Client: The target is a bacterial YbhB/YbcL family Raf kinase inhibitor-like protein: METLTISSPGFSHGEAIPSRHTCDGDDTSPAIVIAKVPQATQSLALVMDDPDAPMGDWVHWVVWNIPPQTREIPEHGLPPKAVQGKNDWHRNSYGGPCPPSGTHRYFFRVYALDTVLKLGSSTTKGDLERAMQGHVLGKGELMGTYKRR

The starting nanobody, numbered sequentially along its chain, is: QVQLVESGGGLVQAGDSLRVSCAGSGFTFSLFNLGWFRQAPGKEREFVASIFISGRLFYADSVRGRFTISRDNAESMMYLQMNSLKPEDTAVYYCAAQDINIFSRRPRANTDYWGQGTQVTVSS

The predicted pose of the binder on its target:
């Protein structure tokens, strides 16, 4: 299992996520920089979630079939061929940090896969994780925090 | 007005099963994530289980494999089937409903609703 390096020009690991990427601003996805991708990688996947939500992990972003050569997922966008699944608002999109109280942690996890996935638009985090089983060559994570103003 | 009413609590022996229920009214049940919390004497309220509108399920580690949460949106009911009960499961059990708009820029007032609780007592 290789370790990918995941970063964002908007915030460092463990630091606050800028408000433009949250419900307090434009609610747009941050740029995600991906390095140390294993050579055999055929696609990348991304899951963003909040483990600090009161009734269980709150899923903010589900993405797969990111091209393996991708070095940066652009702010407010995705590379060609990437597909979005359902977040916990039931939208096929990014939803930014919007904690009801306190400071929450938000984890962006990227997986390098040895295959391209065939999944429909109703795909959830759980469905993606089941489809990735046996295909993960490497993974990495970036964590940011957010507290409402 | 929104109401959540628990029922089905009682006194049981260790190893027994019990099913508690939560009836909802005054809101569209299918639009809420639902959960069970419990509070033992002298302790803080703790999460037990939840079921999201998507069908996603969550369980506290202490109850995983023993408890099963379910919902019936047509009847506006939520259930908690509690098997292999232990004395440490003794608590008041509360049902809760959470509007997904709690995670929005300007949440509506009353995004969380709570029942009055039902007592579950497990004797050794």
């Amino acid at each position: 299992m290789e370790t990918l390096t995941i970063s964002s020009p908007g915030f460092s690991h463990g630091e606050a996520i800028p408000s433009r990427h949250t419900c307090d601003g434009d609610d747009t996805s941050p740029a995600i920089v991906i390095a140390k991708v294993p050579q055999a990688t055929q696609s990348l996947a991304l899951v963003m979630d909040d483990p600090d939500a009161p009734m269980g992990d709150w899923v903010h972003w589900v993405v797969w079939n990111i091209p393996p050569q991708t070095r940066e997922i652009p702010e407010h966008g995705l590379p060609p061929k990437a597909v979005q699944g359902k977040n916990d608002w039931h939208r096929n999109s990014y939803g930014g940090p919007c904690p009801p109280s306190g400071t929450h942690r938000y984890f962006f996890r990227v997986y390098a896969l040895d295959t391209v996935l065939k999944l429909g638009s109703s795909t959830t985090k759980g469905d993606l994780e089941r489809a990735m089983q046996g295909h993960v060559l490497g993974k990495g994570e970036l964590m940011g925090t957010y507290k409402r103003r | 007005q929104v109401q959540l009413v628990e029922s089905g609590g009682g006194l049981v022996q260790a190893g027994d099963s019990l099913r508690v229920s939560c009836a909802g009214s005054g809101f569209t049940f299918s639009l809420f994530n639902l959960g069970w919390f419990r509070q033992a004497p002298g302790k803080e309220r703790e999460f037990v289980a939840s079921i999201f509108i998507s069908g996603r399920l969550f369980y506290a580690d202490s109850v995983r494999g023993r408890f099963t949460i379910s919902r019936d949106n047509a009847e506006s009911m939520m259930y908690l089937q509690m098997n292999s009960l232990k004395p440490e499961d003794t608590a008041v059990y509360y049902c809760a409903a959470q509007d997904i708009n709690i995670f929005s820029r300007r949440p509506r007032a009353n995004t969380d609703y709570w029942g009055q609780g039902t007592q579950v007592t497990v004797s050794s």

Consultant: All structures and outcomes here are computed by comparing predicted interfaces, and none is measured.

Client: What does Asn33Gly + Gly35Ser + Ser50Asp do to the nanobody?

Consultant: Predicted binding is much weaker, with no reliable pose. Ser50, in CDR2, normally rests against the target's Met55 and hydrogen-bonds to its backbone, while the CDR1 residues 33 and 35 only graze that methionine. Burying a charge beside it could be costly, though any of the changes may contribute. The starting design remains the baseline.

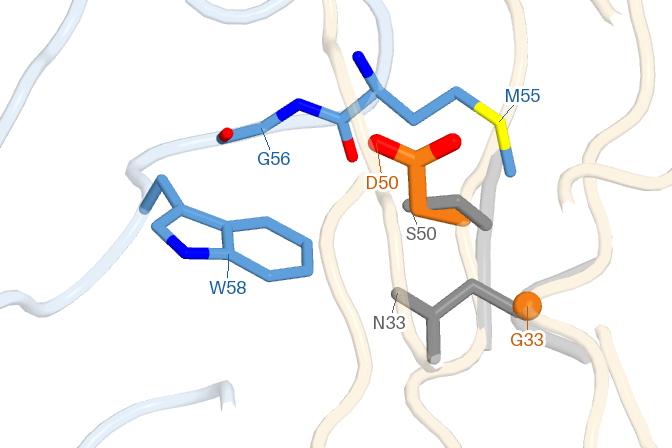
Ser50Asp and Asn33Gly are laid onto the earlier pose near target Met55, Gly56 and Trp58, with old side chains gray, new ones orange and target residues blue. Only one of the repeated predictions is pictured each time, with dashes for its possible hydrogen bonds; some don't hold up in repeat predictions, and the text doesn't count them.

Client: How about Ser54Ala + Arg105Trp?

Consultant: Computed binding goes down. In CDR3, Arg105 lies against target Cys23 and bonds through its backbone to target Arg148, whereas tryptophan finds no lasting contact. Ala54, in CDR2, stays at the fringe. Neighboring contacts are gained and lost, but the loosened CDR3 attachment may explain the drop.

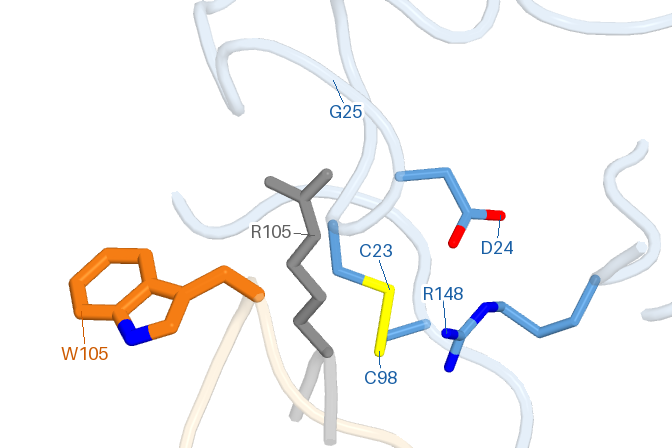
Arg105Trp is shown with target Cys23, Cys98 and Arg148.

Client: And Ser54Asp + Ala109Pro?

Consultant: This pair is predicted to be helpful and becomes the baseline. The changed residues' contacts don't explain why: Asp54 sits near the like charge of target Asp88, and CDR3 position 109 has no steady contact before or after. The pose shifts, however. Binder Arg106 now meets target Cys23 and bonds to its backbone, while binder Arg56 loses a bond to target Asp57 but escapes the like charge of target Lys125. Proline might help by stiffening the loop.

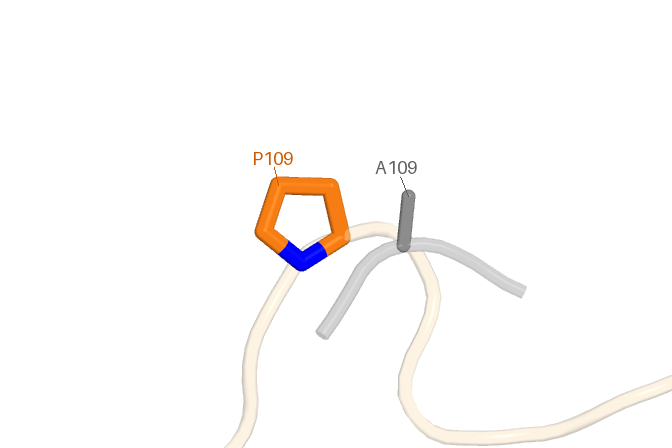
Ala109Pro is shown with no target residue close enough to draw.

Client: From there, what happens with Ser50Phe + Ser104Lys?

Consultant: Computed binding falls sharply, and the nanobody has no dependable placement. Phenylalanine removes the hydroxyl that bonds to the backbone of target Met55 and probably crowds that residue. In CDR3, lysine also puts a positive charge where Ser104 brushes target Arg91.

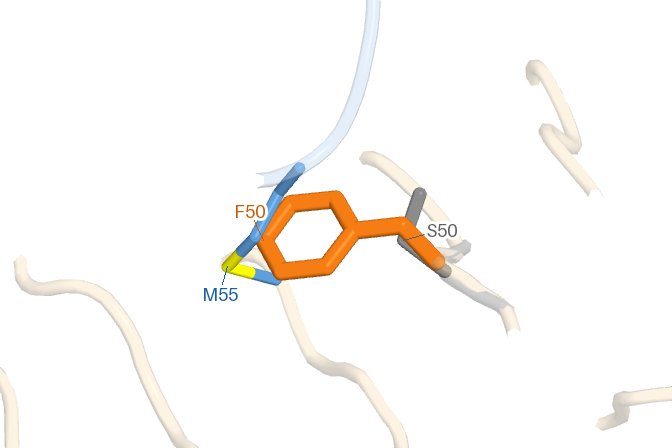
Ser50Phe is laid onto the earlier pose beside target Met55.

Client: What about Gln98Arg + Ile100Val?

Consultant: They are predicted to be very harmful, leaving the pose uncertain. Both lie in CDR3, where Gln98 fits against target Met55 and Trp58, and Ile100 against target Trp58 and His90. Arginine may be too long and charged for that spot, while the shorter valine may leave a gap.

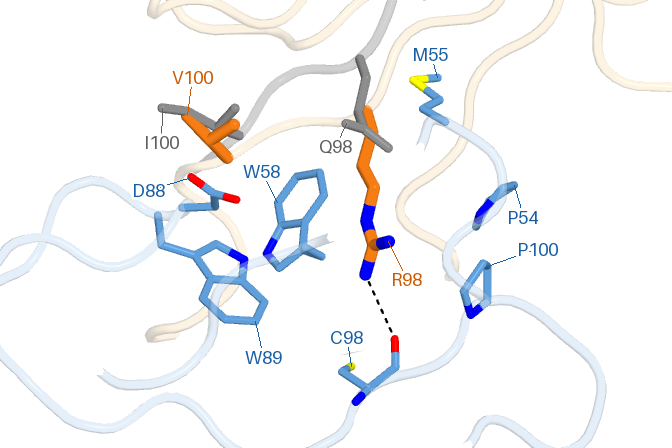
Gln98Arg and Ile100Val are shown with target Met55, Trp58 and Trp89.

Client: How does Ser50Met + Arg106Gln + Pro107Met fare?

Consultant: Predicted binding is far weaker, and no convincing complex emerges. Methionine cannot reproduce Ser50's hydrogen bond to target Met55. Glutamine relieves Arg106's like-charge approach to target Arg148 but may sacrifice its hold on target Cys23. Pro107 only skims target Cys98, although its ring could be shaping CDR3.

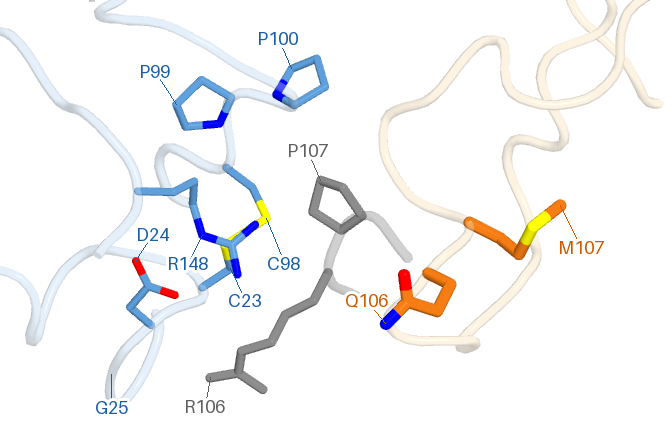
Arg106Gln and Pro107Met are laid onto the earlier pose near target Cys23, Cys98 and Arg148.

Client: What of Gly35Asp + Ser104Arg + Arg105Glu?

Consultant: Computed binding drops steeply, without a trustworthy pose. Gly35 lies at the edge of target Met55, where aspartate would add bulk and charge to greasy surroundings. In this baseline, binder residues 104 and 105 only brush target Arg91, so their contacts say little about the loss.

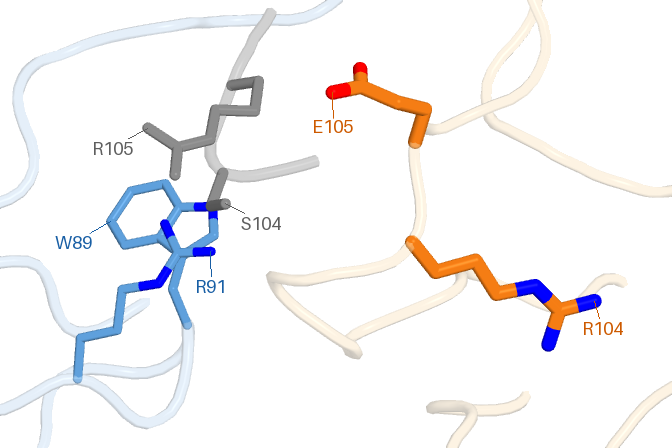
Ser104Arg and Arg105Glu are laid onto the earlier pose near target Trp89 and Arg91.

Client: Within CDR2, what does Phe52Leu + Asp54Ile + Phe58Tyr give?

Consultant: Much weaker predicted binding, with the placement unresolved. Phe52 covers target Met55 and Trp58, and leucine lacks its broad, flat face. Tyrosine adds a hydroxyl where Phe58 lies along target Gly56 and Asp57. Removing Asp54's charge near target Asp88 does not rescue the combination.

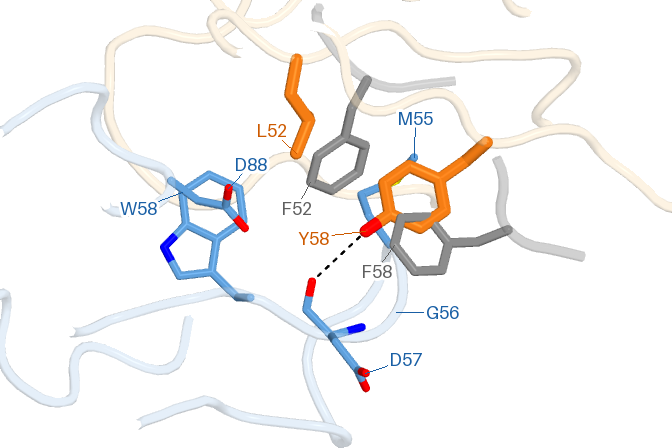
Phe58Tyr and Phe52Leu are shown with target Met55, Gly56, Asp57 and Trp58.

Client: And Phe58Lys + Arg105Asp + Pro107Met?

Consultant: The set is predicted to be strongly harmful, with no settled pose. Lysine might seem a partner for target Asp57, but it gives up Phe58's ring against that residue and target Gly56. The other changes reverse a charge and remove a proline at lightly contacting CDR3 positions, so the cause is unclear.

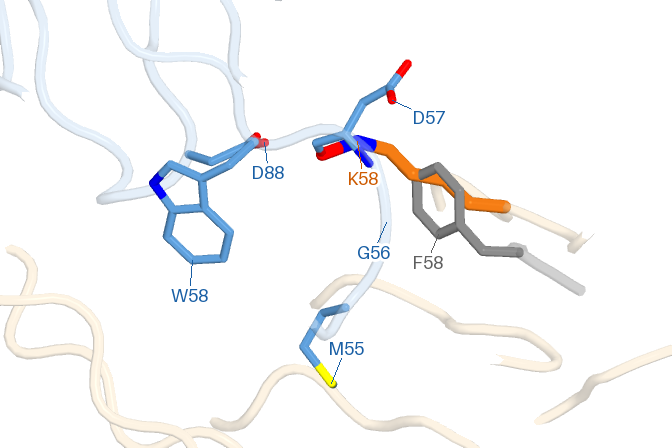
Phe58Lys is shown with target Gly56, Asp57 and Trp58.

Client: What happens with Arg56Thr + Phe103Gly?

Consultant: Computed binding goes down a long way, and the pose becomes unreliable. Arg56, in CDR2, forms a salt bridge with target Asp88 that short, neutral threonine cannot make. Phe103 has no steady target contact in this baseline, but glycine there could make CDR3 floppier.

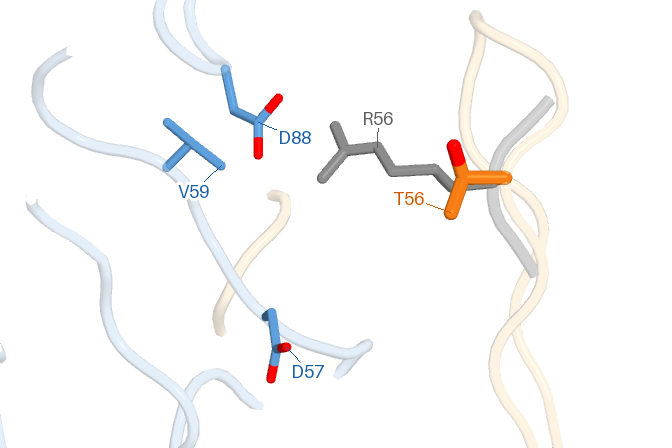
Arg56Thr is laid onto the earlier pose near target Asp57, Val59 and Asp88.

Client: How about Ser50Leu + Ile100Asn?

Consultant: Predicted binding is again far weaker, with no credible pose. Leucine replaces the small hydrogen-bonding residue beside target Met55 with greasy bulk. Asparagine makes the opposite trade, putting a polar amide where Ile100 meets the rings of target Trp58 and His90. Either mismatch could be responsible.

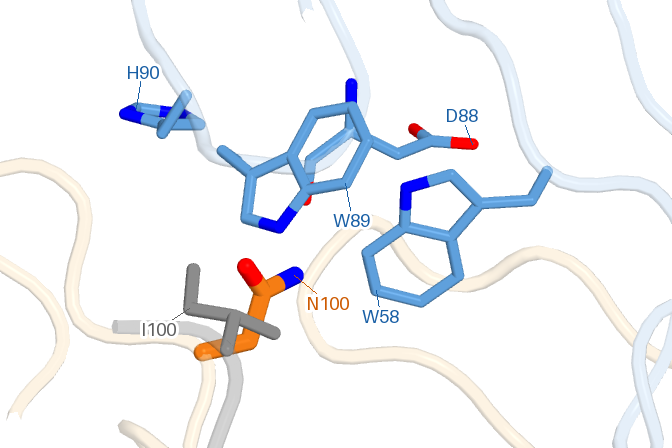
Ile100Asn is laid onto the earlier pose among target Trp58, Trp89 and His90.

Client: What does Leu34Ser + Ser104Tyr + Arg105Val do?

Consultant: It is predicted to be harmful. Tyr104 gains packing against target Cys98, while Val105 loses arginine's slight contact with target Arg91. CDR1 position 34 grazes target Met55 either way. That leucine usually points into a nanobody's core, so serine might weaken the loop's support, but the contacts alone don't explain the decline.

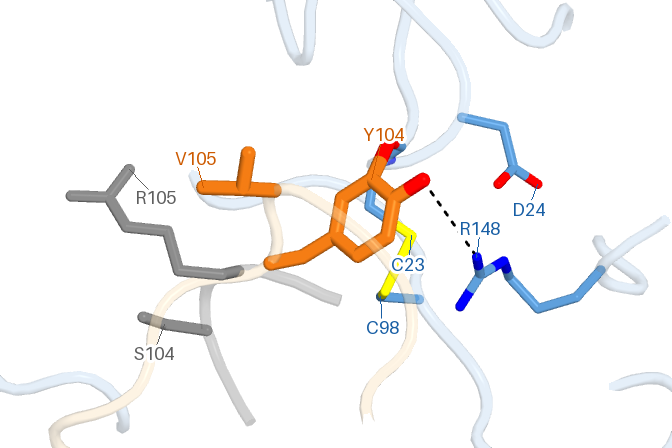
Ser104Tyr and Arg105Val are shown near target Cys23, Cys98 and Arg148, with the old binder laid onto the new pose.

Client: And Phe103Trp + Ser104Asn?

Consultant: These are predicted to be harmless, with essentially no change, so the baseline stays. Neither ring at 103 holds the target steadily, and asparagine brushes target Arg91 much as serine does. Binder Arg106 loses its contacts with target Cys23, which suggests they are dispensable here.

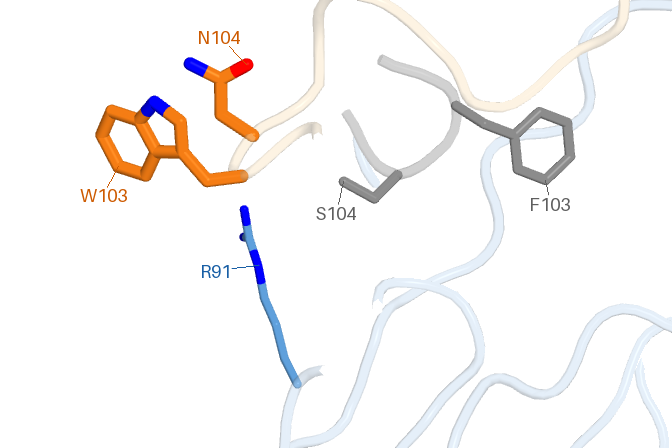
Phe103Trp and Ser104Asn are shown near target Arg91, with the old binder laid onto the new pose.

Client: What about Gln98Glu + Pro107Arg + Asp112Phe, all in CDR3?

Consultant: Predicted binding is stronger, and this becomes the baseline. Where Pro107 only skimmed target Cys98, arginine reaches among target Cys23, Asp27, Trp89, Gly95 and Gly96. Its charged tip forms a salt bridge with Asp27, and it hydrogen-bonds to the backbone of Gly96. Phe112 replaces an aspartate that had no steady contact and settles against target Pro54, Met55 and Pro100, nonpolar partners that suit a ring. Glu98 keeps glutamine's packing on target Met55 and Trp58.

Nearby, binder Ile102 gains contacts with target His90 and Arg91, and Pro109 with target Arg148, while Arg106 releases target Cys23. Arg107 and Phe112 look like the main contributors, but neither is isolated.

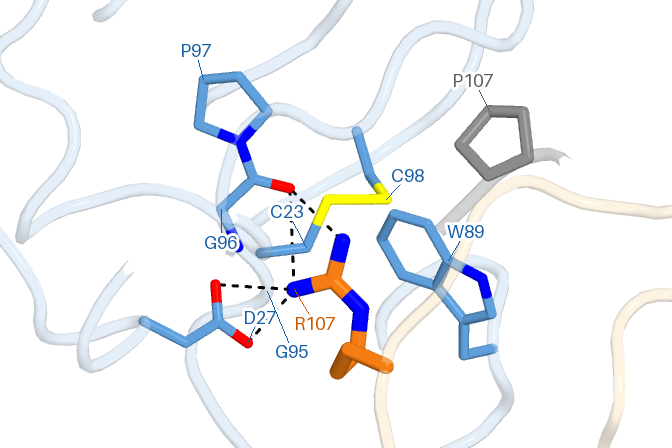
Pro107Arg is shown with target Cys23, Asp27, Trp89 and Gly96, with the old binder laid onto the new pose.

Client: On that baseline, how does Ser50Gly + Phe52Met + Arg108Ala fare?

Consultant: Computed binding goes down. Glycine loses Ser50's hydrogen bond and most of its contact with target Met55. Met52 still reaches that methionine but no longer target Trp58, and binder Ile102 slips off target His90. CDR3 position 108 stays marginal beside target Cys98, so the CDR2 losses seem the likelier cause.

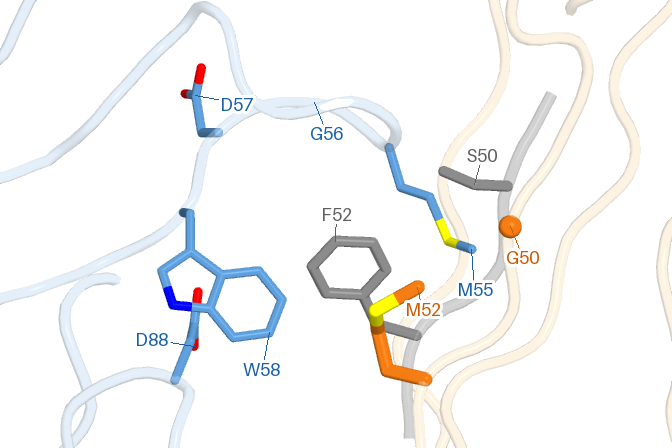
Phe52Met and Ser50Gly are shown with target Met55, Gly56 and Trp58.

Client: What of Gly35Met + Asn101Asp + Arg107His?

Consultant: They are predicted to be very harmful, and no firm pose remains. Histidine is shorter than arginine and mostly neutral, so it probably cannot keep the salt bridge to target Asp27. Methionine at 35 may crowd target Met55. Asn101, in CDR3, has only a glancing contact with target Arg91.

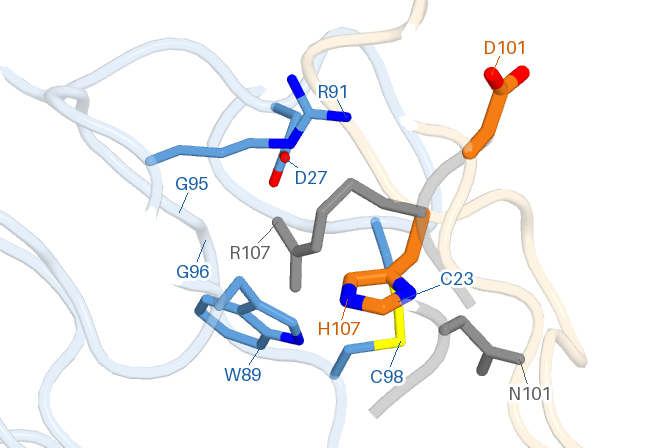
Arg107His and Asn101Asp are shown with target Asp27, Trp89, Arg91 and Gly96.

Client: And Ile100His + Ser104Thr + Phe112Pro?

Consultant: Predicted binding is much weaker. His100 keeps isoleucine's contact with target Trp58, trades target Trp89 for His90, and hydrogen-bonds to both His90 and the backbone of target Asp88. But Pro112 abandons the nonpolar patch that phenylalanine covered, and Thr104 loses the backbone bond that Ser104 makes to target Arg91 in this baseline. Binder Ile102, Pro109 and Asn110 lose contacts too. The new hydrogen bonds apparently cannot repay those losses.

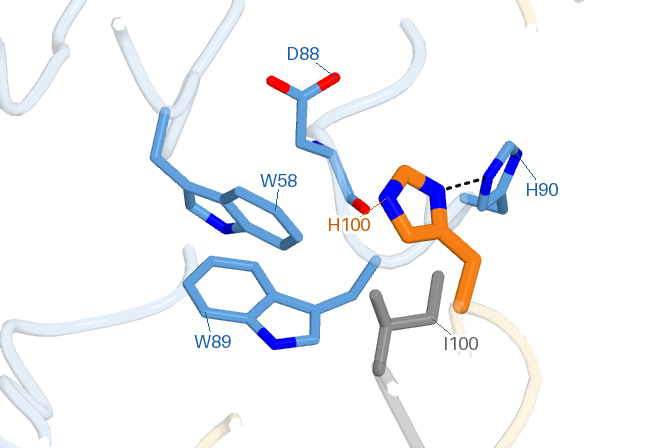
Ile100His is shown with target Trp58, Asp88, Trp89 and His90.

Client: Which design is best overall?

Consultant: The one carrying Ser54Asp + Gln98Glu + Pro107Arg + Ala109Pro + Asp112Phe, with a confidently modelled interface and far stronger predicted binding than the start: QVQLVESGGGLVQAGDSLRVSCAGSGFTFSLFNLGWFRQAPGKEREFVASIFIDGRLFYADSVRGRFTISRDNAESMMYLQMNSLKPEDTAVYYCAAEDINIFSRRRRPNTFYWGQGTQVTVSS

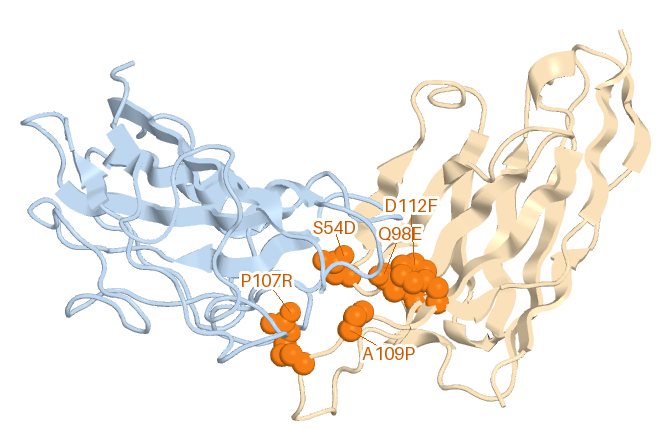
The final complex shows the target in pale blue and the binder in pale orange, with side chains that differ from the start as orange spheres.

Client: What does this target want from a binder?

Consultant: The predictions favor a close enclosure around target Met55: framework Phe37 and Phe47, rings at binder positions 52 and 112, and a small hydrogen-bonding serine at 50. They favor Phe52, Glu98 and the nonpolar Ile100 against target Trp58, with Phe58 along target Gly56. Long, positive side chains suit two target aspartates, with Arg56 pairing with Asp88 and Arg107 with Asp27. CDR3 adds backbone bonds from residues 102 and 104 to target Arg91, and a bond from Asn110 to target Trp89.

They disfavor designs that enlarge Gly35, replace Ser50 or Ile100, lose the rings at 52, 58 or 112, or shorten the arginines at 56 and 107. Since changes always come in groups, each preference is an inference.